The target is a DUF427 domain-containing protein from Salinimicrobium.

Target sequence: MKAIWHNVILAESDKTKIVEDKHYFPPDSINSEYFLLSDTHSQSPFGKASYFDVQVGDHRKADAALFYPNPDANSSEIKNHVTFLKEIEIKE

Starting minibinder sequence: MTPEQYGKQEYRRLIAAIGGAKARRLHRDAVLYYMDIMSAIESGKSDAAVRRMVDEIIAKLARQ

Backbone model:
């Protein structure tokens, strides 16, 4: 699986986890150079989510990725895995 | 201070402590360290425990 935006690969792994039709990328599969820290958080059935902005050149998408630093016990498999939101393309 | 603001503060302390050259080489793993800091904070670790964890990371990176 690949996460692609503006012709760059943000993350790539053959070991993503699929939960509720979303791909969760292992933390060591992301290209950190495209990620900016965000102060955004939200509550979800999986626990509290923390967010990243994504930036490629002059293109910035706020809160375009998230992870669960301490997921609920039933979602421990996606701890610190990254899923993408909004217009980020997910493909093989 | 929110957990996210505190996590960013501790991440910035890590980057400042190891210096610019190592910080540039750290770039690839930068998000991993932030995620680990956030995991400690969100699991309820004390401020002292979080600071010790960051100090241990700094010490490890200083040996590289």
């Amino acid at each position: 699986m690949k996460a692609i935006w503006h012709n760059v690969i943000l993350a790539e792994s053959d070991k993503t986890k699929i939960v509720e039709d979303k791909h969760y990328f292992p933390p060591d599969s992301i290209n950190s150079e495209y990620f900016l820290l965000s102060d955004t958080h939200s509550q979800s059935p999986f626990g509290k989510a923390s967010y990243f902005d994504v930036q490629v050149g002059d293109h910035r998408k706020a809160d375009a990725a998230l992870f669960y630093p301490n997921p609920d016990a039933n979602s421990s498999e996606i701890k610190n895995h990254v899923t993408f939101l909004k217009e980020i393309e997910i493909k093989e | 201070m929110t957990p996210e603001q505190y996590g960013k503060q501790e991440y910035r302390r890590l980057i400042a402590a190891i210096g610019g050259a190592k910080a540039r080489r750290l770039h690839r793993d930068a998000v991993l360290y932030y995620m680990d800091i956030m995991s400690a904070i969100e699991s309820g670790k004390s401020d002292a425990a979080v600071r010790r964890m960051v100090d241990e990371i700094i010490a490890k990176l200083a040996r590289q």

All structures and binding outcomes described here are computed predictions, not measurements.

## Trial 1

Of the starting design and its Q5D+D29S+M35E variant, the better predicted binder is by far the starting design. Binder Q5 and D29 only graze the target, whereas M35, in helix 2, rests against target F52, F67 and N80. The variant cannot be placed reliably. Burying a carboxylate against two phenylalanines is a likely cause, although M35E is not tested alone.

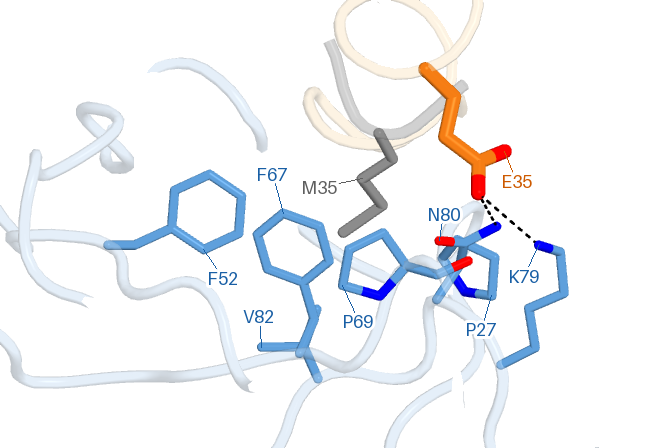
M35E near target F52, F67 and N80, with the old side chain in gray, the new one in orange and target residues in blue. The close-ups each come from a single predicted structure, whose polar contacts are dashed; the discussion ignores those that don't recur across predictions.

## Trial 2

Set against the running best, the E4H+S43K variant is predicted to bind more weakly. In binder helix 1, H4 keeps the hydrogen bond to target H41 but lacks glutamate's salt bridge to target K48. In helix 2, K43 brings a positive charge close to target K79, and binder S39 switches its hydrogen bond from target N80 to K79. Either electrostatic change could contribute.

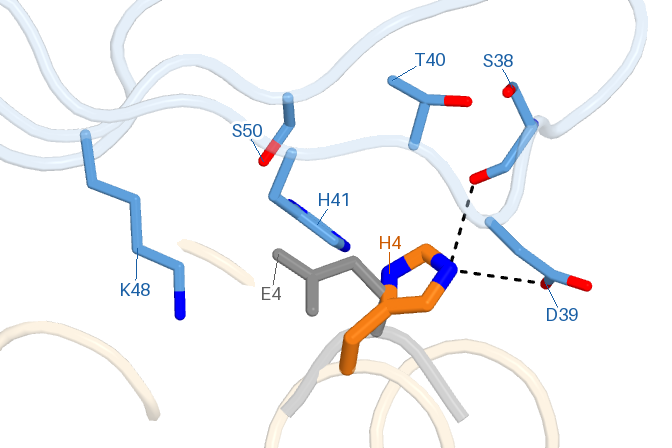
E4H beside target D39, H41 and K48.

## Trial 3

With K8M+Y34K+E42K in place, predicted engagement of the target is far worse than for the running best. No dependable binding mode emerges. The substitutions remove two salt bridges, from binder K8 to target D39 and from binder E42 to target K48. They also put a charge where the ring of binder Y34 covers target L37, F52 and F67. These effects cannot be separated.

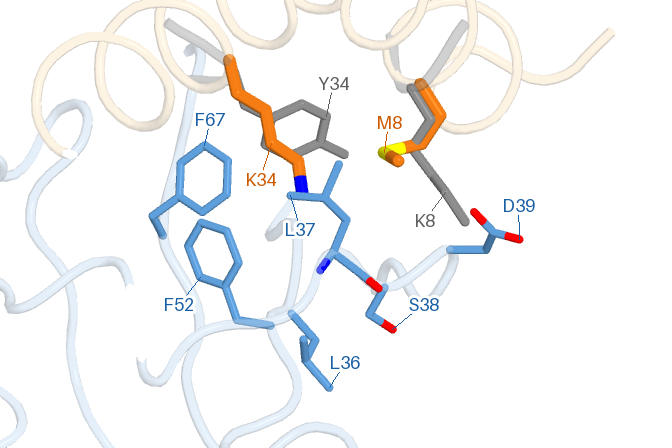
Y34K and K8M, overlaid on the earlier design's pose, near target L37, D39, F52 and F67.

## Trial 4

The S39D+S43P substitutions severely compromise predicted affinity. Binder S39 hydrogen-bonds to target N80 and the backbone of target P69, and aspartate cannot replace its hydroxyl as a donor. Binder S43 makes little contact, but proline may distort helix 2. The variant's placement is uncertain, so both explanations are tentative.

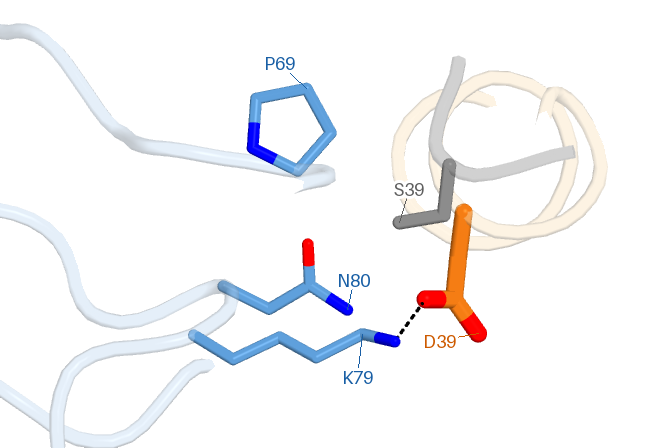
S39D beside target P69, K79 and N80.

## Trial 5

With A30F+V31I+M35I in place, predicted binding is stronger than for the running best, and all three helix 2 substitutions are carried forward. Binder I31 keeps valine's contacts with target I30, S32 and F52 and adds a backbone hydrogen bond to that serine. Binder I35 meets target F52, F67 and N80, as methionine does, while binder F30 only brushes target S32. Isoleucine may fit this largely nonpolar surface more snugly, but no single substitution can be credited.

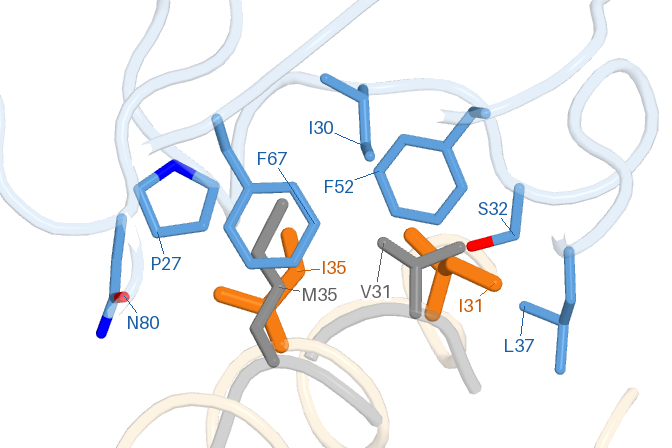
M35I and V31I against target I30, S32, F52 and F67.

## Trial 6

Between the running best and the K8H+R28Y+I35F variant, the predictions strongly favor the running best. The variant has no reliable pose. Histidine probably forfeits the salt bridge from binder K8 to target D39, and phenylalanine may be too bulky for the space binder I35 fills beside target F52 and F67. Binder R28 bonds to target S32 through its backbone, leaving the effect of tyrosine unclear.

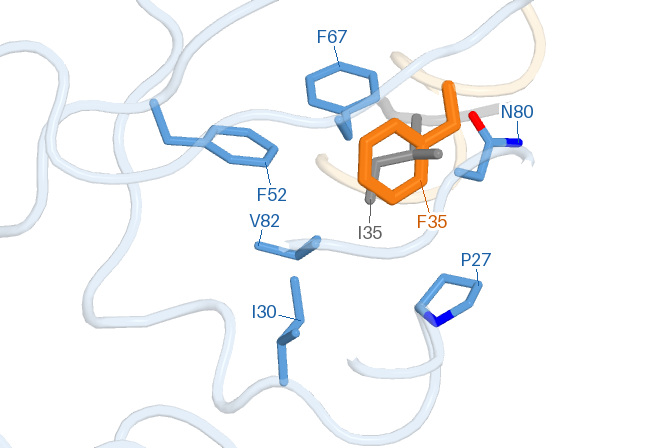
I35F near target F52, F67 and N80.

## Trial 7

Compared with the running best, the E4A+G7A variant is predicted to bind more tightly, and it becomes the new running best. Neither alanine contacts the target steadily, so the contacts of binder E4 with target D39, H41 and K48 disappear. Elsewhere, binder H27 gains a hydrogen bond to the backbone of target F35, and binder R28 and F30 reach target E33 and L37, respectively. Binder Y11, I31 and L32 each lose some packing. Alanine favors helices more than glycine does, so G7A may stabilize helix 1.

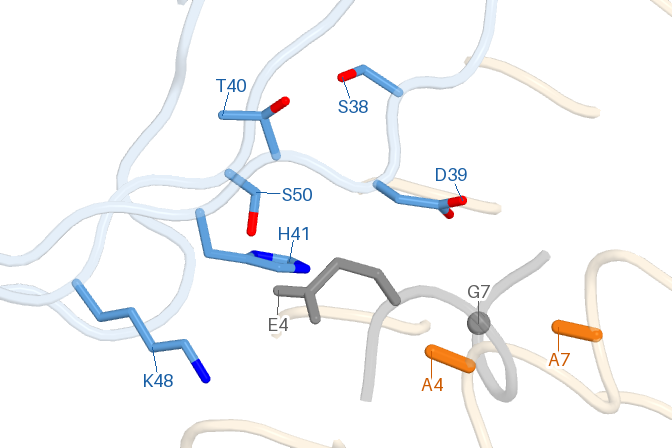
E4A and G7A, with target D39, H41 and K48.

## Trial 8

With A4E+F30A in place, the target is expected to be engaged less well than by the running best. Binder E4 recovers its salt bridge to target K48, but binder A30 cannot reach target L37 as phenylalanine does. Binder I31 also leaves that leucine, and binder H27 loses its bond to target F35. Reduced nonpolar coverage may outweigh the restored charge pair.

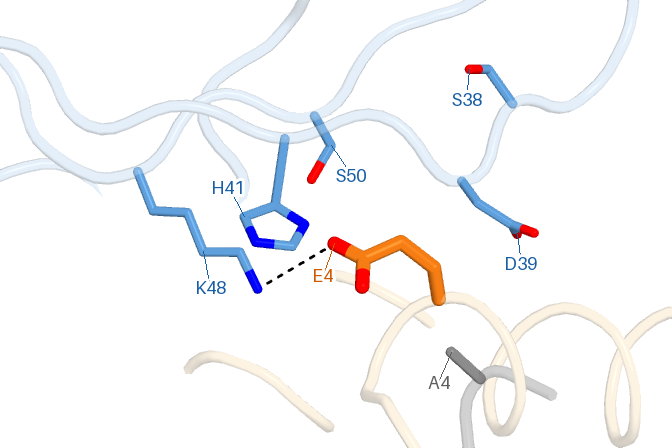
A4E near target D39, H41 and K48.

## Trial 9

The A4E+I15L substitutions reduce predicted affinity. Binder position 15 has no persistent target contact with either side chain. Binder E4 again pairs with target K48, while binder H27, R28 and I31 lose their respective contacts with target F35, E33 and L37. The binder may be trading helix 2 contacts for helix 1 contacts, although an internal effect of I15L is also possible.

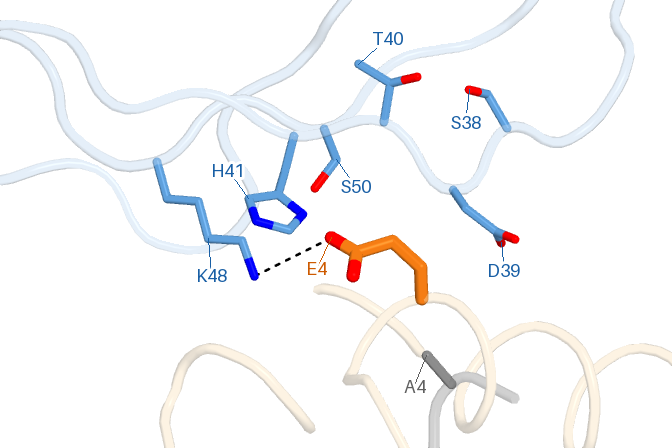
A4E alongside target D39, T40, H41 and K48.

## Trial 10

With R28L+M38F in place, modelled binding is much weaker than for the running best. Binder L28 preserves arginine's contacts with target S32 and E33. Binder F38 keeps methionine's contacts with target F67 and P69 and adds target H41 and S50. Binder F30 and L32, however, lose target L37 and S32, respectively. The rigid ring may displace helix 2, but the contacts do not explain so large a drop.

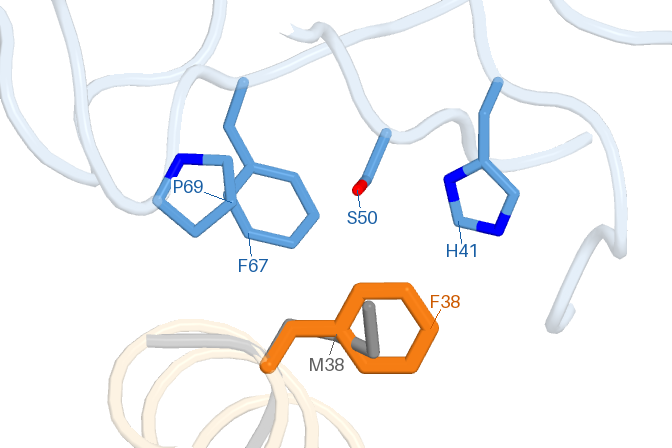
M38F among target H41, S50, F67 and P69.

## Trial 11

Of the running best and the L32I+E42R variant, neither is clearly the better predicted binder, so the running best stays. Binder I32 keeps leucine's contact with target I30 but not with target S32. Binder R42 replaces the salt bridge to target K48 with a like-charge approach, yet still lies against target K48 and P69. Its new hydrogen bond to target H41 may compensate.

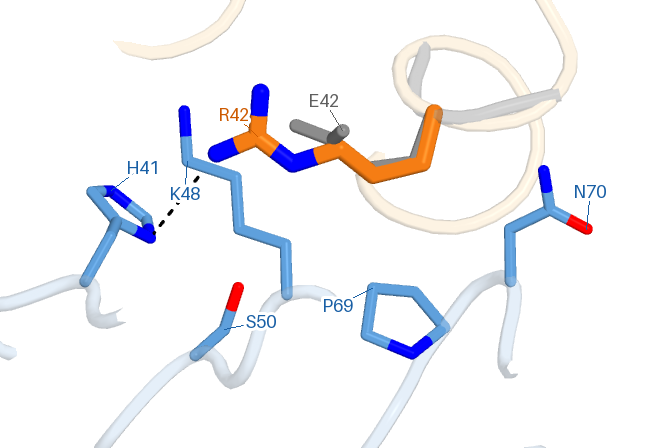
E42R near target H41, K48, P69 and N70.

## Trial 12

Relative to the running best, the A4E+H27Q+L32F variant is predicted to bind less tightly. Binder E4 regains target K48, but binder Q27 contacts target S32 and E33 in place of the F35 backbone. Binder position 32 shifts from target I30 and S32 to P27. Binder F30 and I31 both come off target L37, which may contribute to the decline.

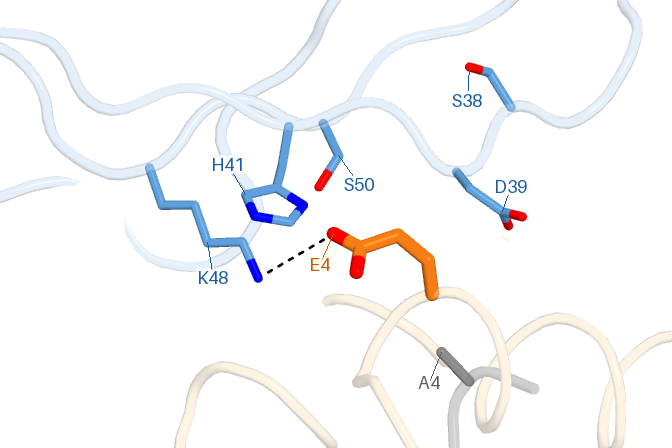
A4E with target D39, H41, K48 and S50.

## Trial 13

With S39T+E42K in place, computed engagement of the target is far poorer than for the running best. Binder T39 keeps serine's hydrogen bond to target N80 but loses the one to the backbone of target P69. Binder K42 faces target K48 with a like charge and lacks the bond to target H41 that arginine makes. Because the E42R variant is tolerated, charge reversal alone seems an insufficient explanation.

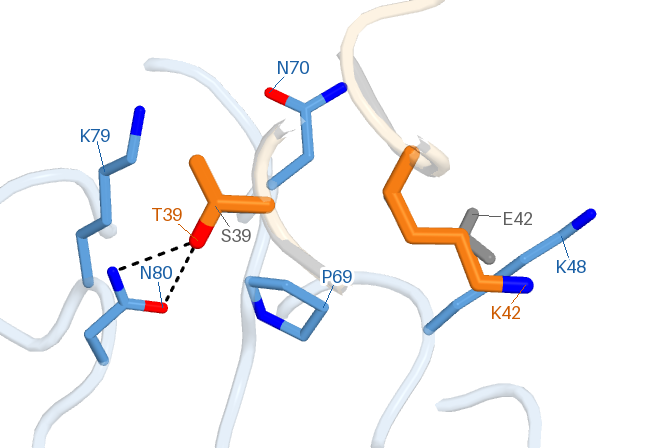
E42K and S39T near target K48, P69, N70 and N80.

## Trial 14

The R28L+Y34A substitutions sharply lower predicted affinity, leaving no well-defined complex. Alanine removes the binder Y34 ring that covers target L37 and F52, plausibly opening a gap in the interface. Binder R28 contacts target S32 and E33, and R28L also features in the much weaker variant of trial 10, so it may share responsibility.

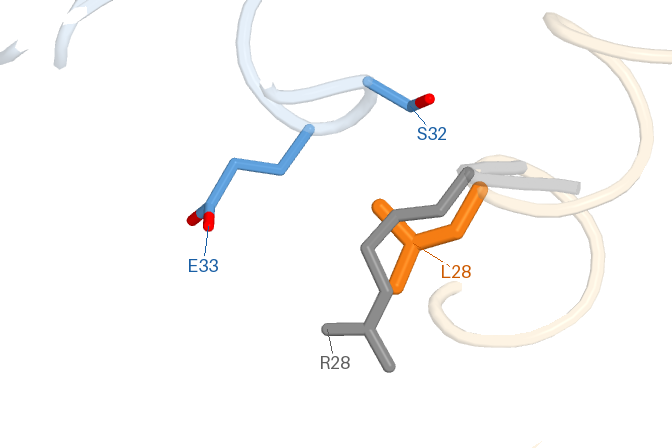
R28L beside target S32 and E33.

## Trial 15

With I31T+S39W in place, predicted binding is far weaker than for the running best. The variant cannot be positioned with confidence. Threonine is smaller and more polar than binder I31, which nestles among target S32, F35, L37 and F52. Tryptophan probably overfills the site where binder S39 bonds to target P69 and N80.

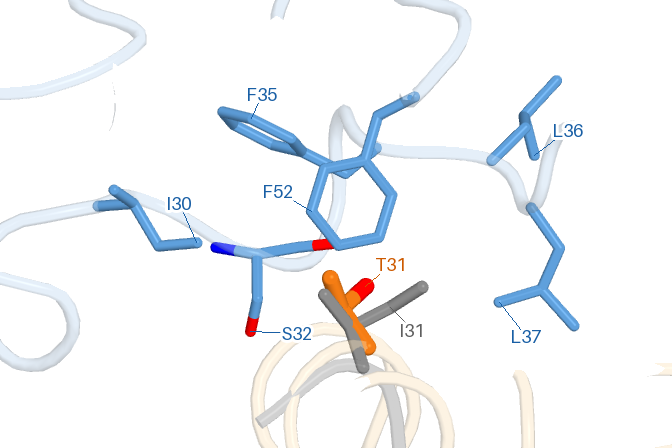
I31T, overlaid on the earlier design's pose, near target S32, F35, L37 and F52.

## Trial 16

Of the running best and the A4E+I18S variant, the better predicted binder is the variant, and both substitutions are kept. Unlike alanine, binder E4 hydrogen-bonds to target H41, although it lies near the like-charged target D39. Binder Y11 and Y34 regain target L37 and F67, respectively, and the helix 2 contacts lost in the other A4E variants survive. Binder position 18, in a loop, makes no steady target contact before or after. Since those other variants are predicted to be weaker, I18S may help indirectly, perhaps by adjusting how the helices sit.

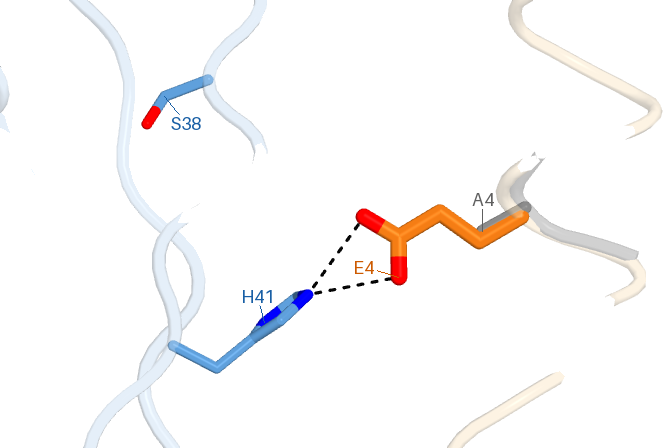
A4E beside target S38 and H41.

## Final design and target preferences

The overall best is the trial 16 design, which differs from the start by G7A+I18S+A30F+V31I+M35I. It is predicted to bind far better than the starting design, with a confidently modelled interface.

Final sequence: MTPEQYAKQEYRRLIAASGGAKARRLHRDFILYYIDIMSAIESGKSDAAVRRMVDEIIAKLARQ

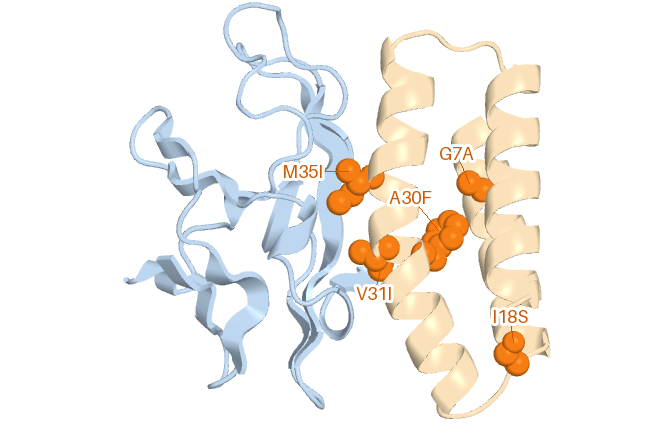
The final complex, with the target in pale blue, the binder in pale orange and side chains that differ from the start as orange spheres.

The predictions favor a nonpolar face on binder helix 2 covering target L37, F52, F67 and P69. This face has aromatic rings at binder positions 30 and 34, isoleucines at 31 and 35, and a flexible methionine at 38, supported by Y11 from helix 1.

Around it, they favor polar anchors: a small serine at binder position 39 for target P69 and N80, binder H27 for the target F35 backbone, binder R28 beside target E33, and binder K8 opposite target D39. Binder E42 pairs with target K48, although arginine is tolerated alongside L32I. The value of binder E4 depends on the accompanying substitutions.

The predictions disfavor variants that put charged, polar or truncated side chains in the nonpolar face, add bulky rings at binder positions 35, 38 or 39, place proline in helix 2, or bring lysine near target K48 or K79. Every trial combines substitutions, so these preferences for individual positions remain inferences.